# Reading the interface between a minibinder and hydroxyacylglutathione hydrolase 1

The target, hydroxyacylglutathione hydrolase 1 from Vibrio vulnificus: MSLSITHEKSLIDNYIWILFDKSKAIVIDPGESEKIINFLDKNNLTLEFIFLTHGHCDHTKGVFSLKEKFPNASLFVPIGLELGLGESIIKEGDELNLLNSTFNVLELPGHTDNHIGIMYKDNLFCGDVLFSAGCGRVGSNYKDMYLSLKKIKSMDDKTKIYFSHEYTLDNLKFAHYIDPKNKNIINYIEVFKEKPDTVSAPTTLLLEKEINPFLRLSENIDIKNKINNEFDAFVYLRKLKDKFNSI

The starting 65-residue minibinder: MFEELLEKLKKENGVEDDPDYKKFEKNYKEFYKEVASVFGFEDDKEIFKLHYLIMLDRWKEKKKN

Folding the sequences together gives this model.
């Protein structure tokens, strides 16, 4: 039996992902706790498991209150994240059997050194690594982020991508700016113009291969002609997006 | 660069008297020049207009916040 998947919005634009059956729940990246507790109470659910993709406070701040309310919930965190809450470290290749379902852990560094993703069936929860029409900001290691994005790009096209921020319209503006004739980008921007409150997660890897400039480095011939390899193209493009954001 | 079009767009969007607009315009021109060179749009007036409107909308939204 498949788990139900839903979200709560947190802070300005965060998604908290909730997976649940009839009685038990898993949450991913709880940057706050109140909306989660209210959802669980409304649906008569017990919080059993918490996953953190990385240590930024907008993904972790709700954990302390959730562990207080649900002291028996297991907390899974990446290597190097120390919260003092009895957390369990998870790493690349770990397989967890939770709520009668299989969860696989992937390491996806680049946004932070220890960022992870969680795979459940065809659903990838990738935190701040891949967004619709964009990717996360790079901390200090562009090579890690590039390789993490290639790892995601190599997955099956039907893979559903559950990112942790609603950045899609802003990302599409940059994608449109550098790829102005791409009709898939143009059409998706129109969706947001018609319905500004659109929830864009999950996306599919198939769609992202059509619109996401960070997954289209090889397809973007003008970048390739002026930049000799795909990694340097990634670095250039990621830095260009940062400049775009700062204007 | 398309100065006549730029002046028209400035007037159409009612930003002539905004004290912060001059900085926006400078930043836009510098960024457009780089992107147009790298992606091959230097002579495309329609892309220039598109790029201006994208950046202006984002600038206006930042000012509201």
């Amino acid at each position: 039996m498949s788990l139900s998947i839903t979200h709560e919005k947190s802070l300005i634009d965060n998604y908290i992902w909730i997976l649940f059956d009839k009685s038990k729940a898993i949450v991913i990246d709880p940057g706050e706790s109140e909306k989660i507790i209210n959802f669980l109470d409304k649906n008569n659910l017990t919080l059993e498991f918490i996953f953190l993709t990385h240590g930024h406070c907008d993904h972790t701040k709700g954990v302390f209150s959730l562990k207080e309310k649900f002291p028996n919930a297991s907390l899974f965190v990446p290597i190097g994240l120390e919260l003092g809450l009895g957390e369990s470290i998870i790493k690349e290749g770990d397989e967890l059997n939770l709520l009668n379902s299989t969860f696989n852990v992937l390491e996806l560094p680049g946004h932070t050194d220890n960022h992870i993703g969680i795979m459940y069936k065809d659903n990838l929860f990738c935190g701040d690594v891949l967004f619709s029409a964009g990717c996360g900001r790079v901390g200090s290691n562009y090579k890690d982020m590039y390789l993490s994005l290639k790892k995601i790009k190599s997955m099956d096209d039907k893979t559903k991508i559950y990112f942790s921020h609603e950045y899609t319209l802003d990302n599409l503006k940059f994608a449109h700016y550098i790829d102005p004739k791409n009709k898939n980008i143009i059409n998706y921007i129109e969706v947001f113009k018609e319905k500004p409150d659109t929830v864009s997660a999950p996306t599919t890897l198939l769609l992202e291969k059509e619109i996401n400039p960070f997954l289209r480095l090889s397809e973007n011939i003008d970048i390739k002609n002026k930049i000799n390899n795909e990694f340097d193209a990634f670095v250039y493009l990621r830095k260009l997006k940062d400049k775009f954001n700062s204007i | 660069m398309f100065e006549e079009l730029l002046e028209k767009l400035k007037k159409e969007n009612g930003v002539e008297d905004d004290p912060d607009y001059k900085k926006f315009e400078k930043n836009y021109k510098e960024f457009y020049k780089e992107v147009a060179s790298v992606f091959g749009f230097e002579d495309d007036k329609e892309i220039f207009k598109l790029h201006y409107l994208i950046m202006l909308d984002r600038w206006k939204e930042k000012k509201k916040n």

The target's mostly helical site combines hydrophobic and aromatic residues, including Tyr177, Ile178, Pro180, Tyr236, Leu240, Phe244 and Ile247, with charged Asp170, Lys173 and Lys243. The binder meets it with helices 2 and 3 and their connecting loop. Below, residues numbered up to 65 are the binder's, and higher numbers are the target's.

All structures and binding effects here are computed, not measured. Each design modifies the template, meaning the best design so far.

## 1. F41W+M55T

The binder's loop residue Phe41 rests on target Pro180, while Met55 in helix 3 contacts Tyr177, Phe244 and Ile247. The design comes out slightly ahead in the prediction and becomes the template. Both replacements keep the same partners, and His51 adds a hydrogen bond to Tyr177, but other contacts disappear, leaving no clear explanation.

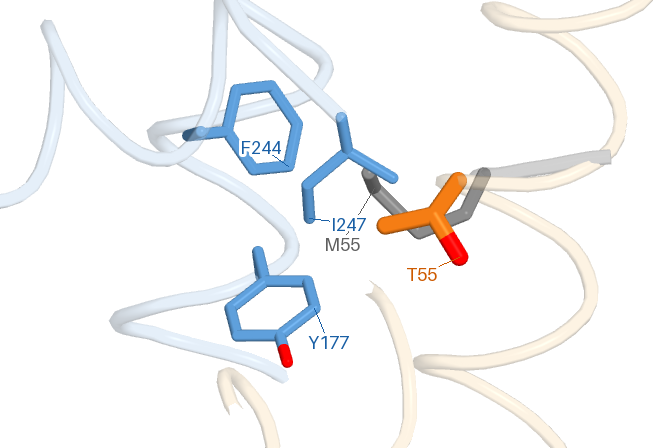
M55T beside target Tyr177, Phe244 and Ile247, with the old side chain gray, the new one orange and target residues blue. The close-ups each come from a single predicted structure, whose polar contacts are dashed; a bond that most other predictions lack is treated as absent in the text.

## 2. Y32H+V38A

In helix 2, Tyr32 grazes target Tyr177 and Val38 lies against Tyr236. The pair is predicted to improve binding and is carried forward. His32 remains peripheral, while Ala38 keeps Tyr236 and gains a backbone-to-backbone hydrogen bond with Lys224. Trp41 also reaches Ile178. Alanine's small side chain may let this end of the helix settle closer.

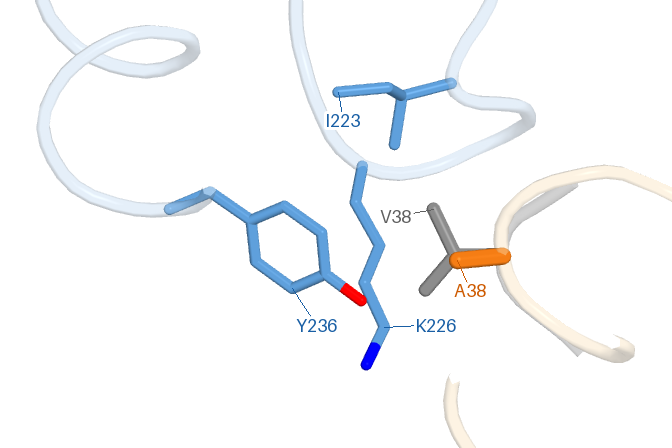
V38A with target Ile223, Lys226 and Tyr236.

## 3. A38V+H51S+T55S

Ala38 bonds to the target backbone at Lys224. In helix 3, His51 hydrogen-bonds to Tyr177, and Thr55 touches Tyr177, Phe244 and Ile247. This design is inferior by the score, so the template stays. Val38 lacks the backbone bond, Ser51 loses histidine's bonds, and Ser55 scarcely reaches the target. Trp41 also leaves Ile178 and Pro180, suggesting a poorly seated loop.

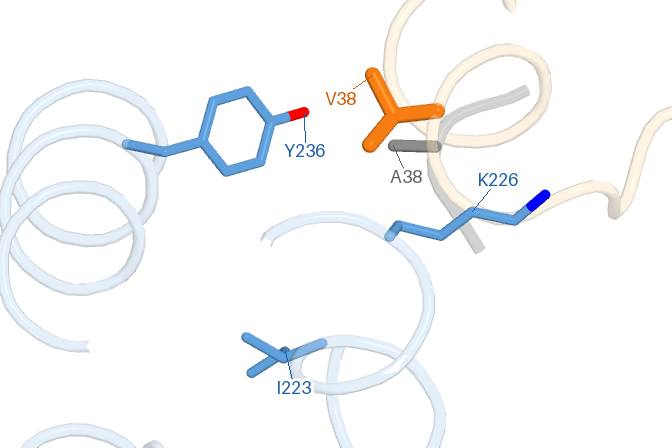
A38V with target Ile223, Lys226 and Tyr236.

## 4. N27S+T55S+R58M

Asn27 in helix 2 brushes target Ser246 and Ile247, and Thr55 meets Tyr177, Phe244 and Ile247. Arg58 in helix 3 forms a salt bridge with Asp170 and contacts Lys173 and Phe244. The mutations are predicted to be harmless, with no gain, and are not kept. Ser27 disengages, Ser55 retains Ile247, and Met58 retains Phe244. Neither the salt bridge nor Ala38's backbone bond, also lost, appears indispensable.

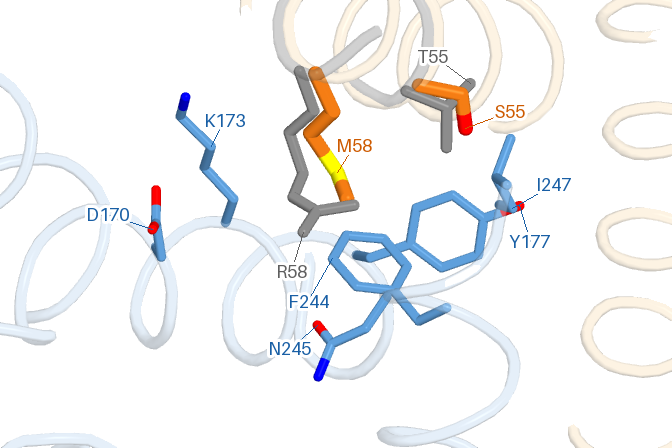
R58M+T55S with target Asp170, Lys173, Tyr177, Phe244 and Ile247.

## 5. G40D+H51M+E61Q

Loop residue Gly40 has no stable partner, His51 bonds to target Tyr177, and Glu61 in helix 3 pairs with Lys173. Predicted to impair binding, the combination is dropped. Met51 touches Tyr177 and Pro180 without hydrogen bonding, Asp40 skims Lys224, and neutral Gln61 loses the salt bridge. That loss may contribute, as may Leu50 leaving His176 and Pro180.

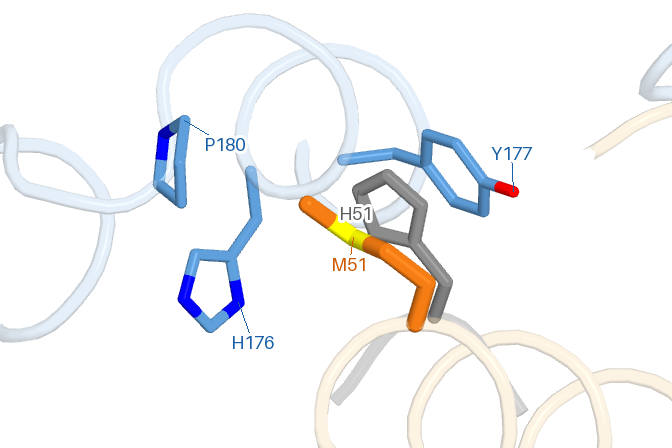
H51M with target His176, Tyr177 and Pro180.

## 6. F31W+H51M+R58L

Phe31 in helix 2 nestles among target Tyr177, Leu240, Lys243, Phe244 and Ile247. His51 bonds to Tyr177, and Arg58 pairs with Asp170. The design falls far behind in the prediction and is discarded. Its placement is too uncertain to read contacts. Tryptophan might crowd Phe31's space, but the three effects cannot be separated.

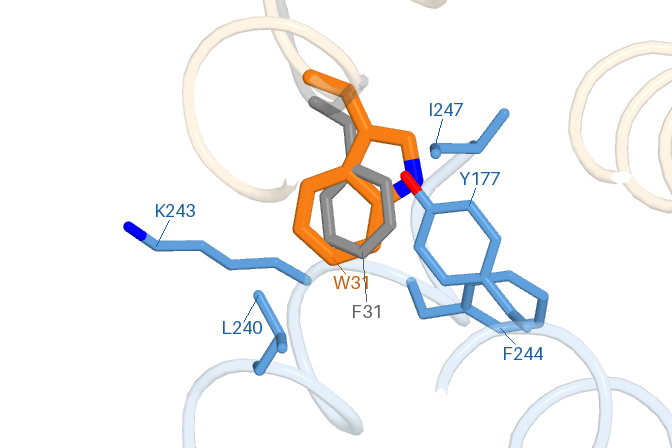
F31W with target Tyr177, Leu240, Lys243, Phe244 and Ile247.

## 7. D17N+H51G+K64A

Asp17, in a loop, and Lys64, in helix 3, make no lasting target contact, whereas His51 both leans on and bonds to Tyr177. The result is slightly superior by the score and becomes the template. Asn17 and Ala64 stay uninvolved, and Gly51 hardly meets Tyr177. Instead, the binder's Tyr28 and His32 close against that ring, with His32 supplying a hydrogen bond. Removing a side chain plausibly makes room for them.

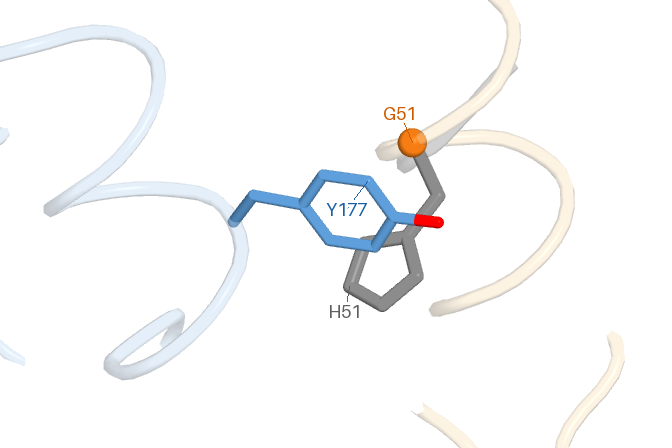
H51G with target Tyr177.

## 8. E34V+L50S

Glu34 in helix 2 hydrogen-bonds to target Tyr236, touches Leu240 and pairs with Lys243. Leu50 in helix 3 covers His176 and Pro180. These mutations are predicted to be harmful together and are left out. Both new side chains make only glancing contacts, probably because they are too short to cover the same surface.

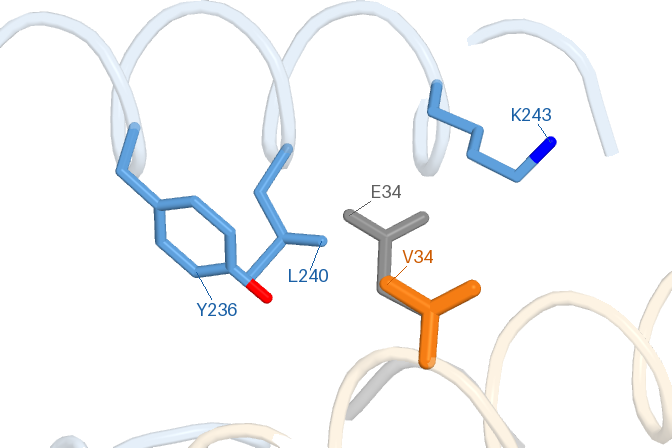
E34V with target Tyr236, Leu240 and Lys243.

## 9. A38R+F39I+W41Y

Where helix 2 enters the loop, Ala38 contacts target Lys224 and Tyr236, Phe39 contacts Ile178 and Ile223, and Trp41 contacts Ile178 and Pro180. By the score, this design is far inferior, and the template stands. Arg38 engages Lys226 instead of Lys224, Ile39 loses Ile223, and Tyr41 trades Ile178 for Tyr177. Reduced hydrophobic packing and a bulky positive residue near target lysines are plausible causes.

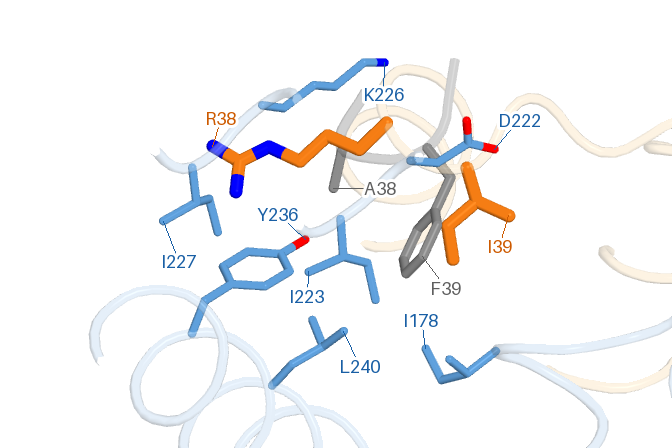
A38R+F39I with target Ile178, Ile223, Lys226 and Tyr236.

## 10. N27W+F31I

Asn27 just reaches target Ile247, while Phe31 spans the patch from Tyr177 to Ile247. The design comes out about level in the prediction and is not adopted. Ile31 keeps only Leu240 and Lys243, but Trp27 covers Phe244 and Ile247 and hydrogen-bonds to Ser246 and the Lys243 backbone. A ring one helical turn away seems to compensate for the ring removed.

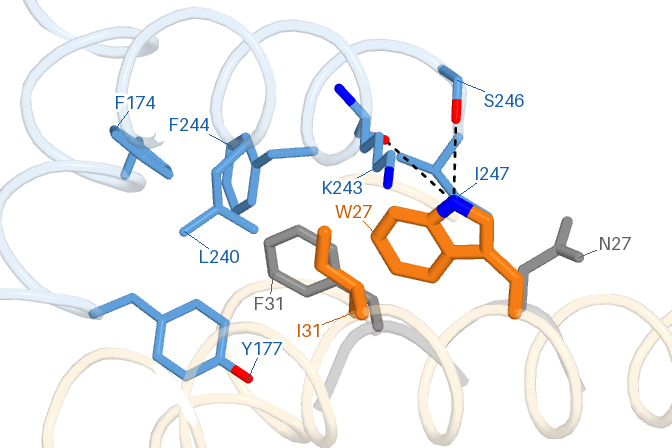
N27W+F31I with target Leu240, Lys243, Phe244, Ser246 and Ile247.

## 11. Y28E+W41F+R58Y

Tyr28 in helix 2 rests on target Tyr177, Trp41 on Ile178 and Pro180, and Arg58 joins Asp170, Lys173 and Phe244. The set is predicted to impair binding severely and is rejected. No reliable bound arrangement emerges, so contacts cannot explain it. Placing a charge against Tyr177 while shrinking the loop's ring is one possible cost.

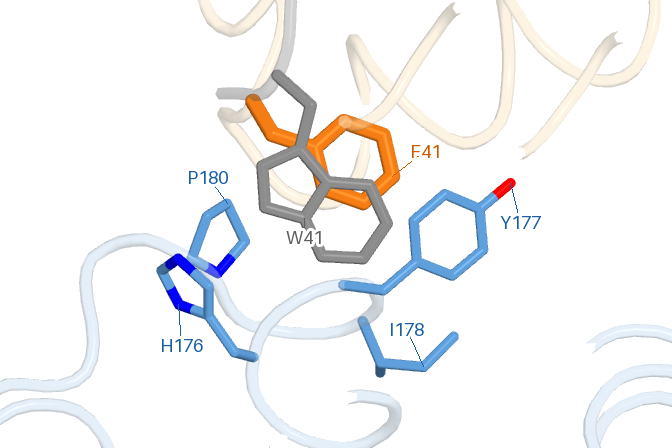
W41F with target His176, Tyr177, Ile178 and Pro180, the old binder overlaid on the new pose.

## 12. E34M+K62E

Glu34 contacts target Tyr236, Leu240 and Lys243, while Lys62 in helix 3 bonds to the backbones of Asn245 and Ile247. Predicted binding is essentially unchanged, and the template remains. Met34 loses the salt bridge but keeps Leu240 and bonds to Tyr236 through its backbone. Glu62 merely brushes Ile247. Compared with design 8, this suggests that reach matters more than charge at position 34.

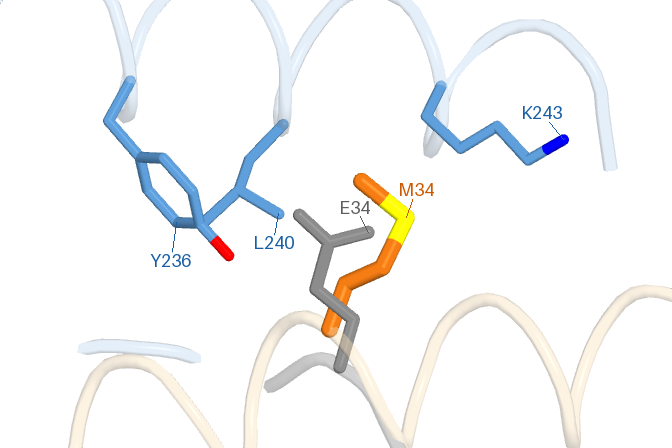
E34M with target Tyr236, Leu240 and Lys243.

## 13. E4K+W41F+R58D

Glu4 in helix 1 has no regular target partner, Trp41 covers Ile178 and Pro180, and Arg58 pairs with Asp170. This design comes out behind in the prediction and is set aside. Lys4 stays uninvolved, and Phe41 only grazes Tyr177. Asp58 pairs with Lys173 but sits near negative Asp170. Charge repulsion and lost loop packing could both contribute.

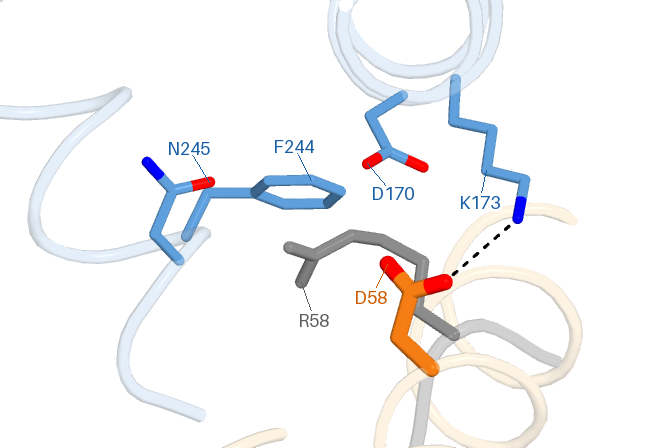
R58D with target Asp170, Lys173, Phe244 and Asn245.

## 14. F31Y+T55F+K62L

Phe31 occupies the hydrophobic patch, sharing target Phe244 and Ile247 with Thr55, while Lys62 bonds to Asn245 and Ile247. The combination is predicted to be harmful and is not retained. Tyr31 keeps its partners and bonds to the Leu240 backbone, Phe55 adds Tyr177, and Leu62 loses lysine's bonds. Meanwhile, Phe24 leaves Ile247 and Tyr28 leaves Tyr177, so the added bulk may displace neighbors.

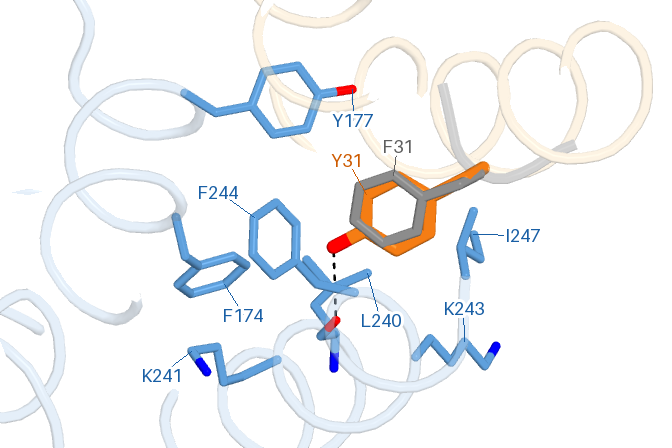
F31Y with target Tyr177, Leu240, Lys243, Phe244 and Ile247.

## 15. Y28H+G51Y+I54Y

Tyr28 leans on target Tyr177, which Gly51 scarcely touches. Ile54 in helix 3 contacts Lys173, His176, Tyr177 and Phe244. In the prediction, the design lands far behind the template and is dropped. His28 shifts to Ile247. Tyr51 and Tyr54 hydrogen-bond to the Tyr177 backbone and His176 respectively, but position 54 loses Lys173 and Phe244. The added rings probably crowd the space around Tyr177.

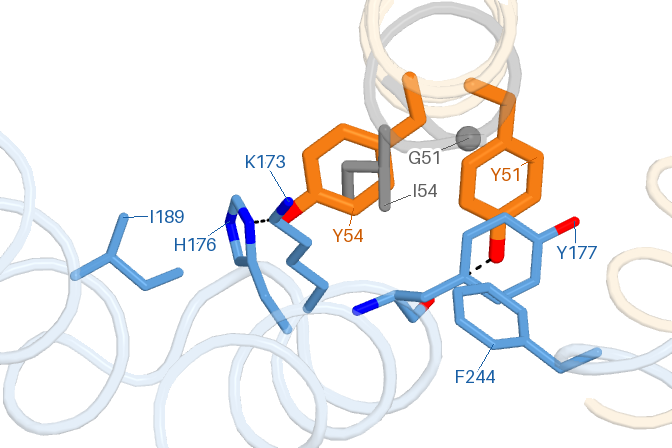
G51Y+I54Y with target Lys173, His176, Tyr177 and Phe244.

## What the target favors

Design 7 is the overall best: MFEELLEKLKKENGVENDPDYKKFEKNYKEFHKEVASAFGWEDDKEIFKLGYLITLDRWKEKKAN

It carries D17N+Y32H+V38A+F41W+H51G+M55T+K64A, comes out far ahead of the start in the prediction, and has a confidently modelled interface.

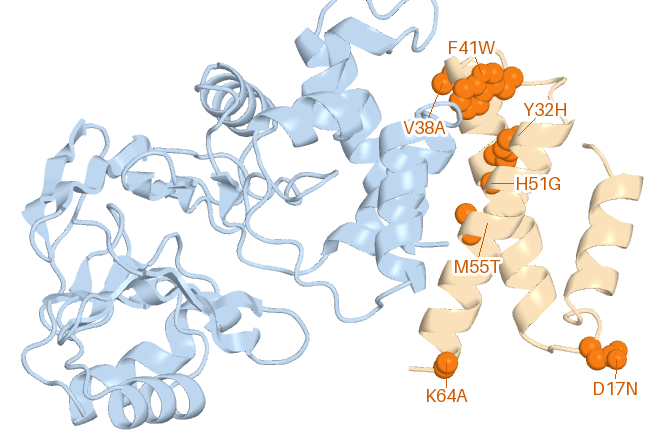
The final complex, with the target pale blue, the binder pale orange and side chains that differ from the start as orange spheres.

Because mutations come in groups, individual preferences are inferences. The predictions favor surrounding target Tyr177 with binder Tyr28, Phe31, Val35, Ile54 and a hydrogen-bonding His32, with Gly51 leaving room. They also favor an aromatic ring over Phe244 and Ile247, from position 31 or possibly 27, beside a modestly sized Thr55. Around the loop, they prefer small Ala38 and hydrophobic Phe39, Trp41 and Leu50, which together cover Ile178, Pro180 and Ile223.

At the edges, Glu34, Arg58 and Glu61 complement the target's charges, although long, neutral methionine appears tolerated at 34 or 58. The predictions disfavor designs that shorten 34 and 50, shrink the rings at 39 and 41, put negative charge beside Asp170, or add bulk at 38 or around Tyr177, even when new hydrogen bonds form.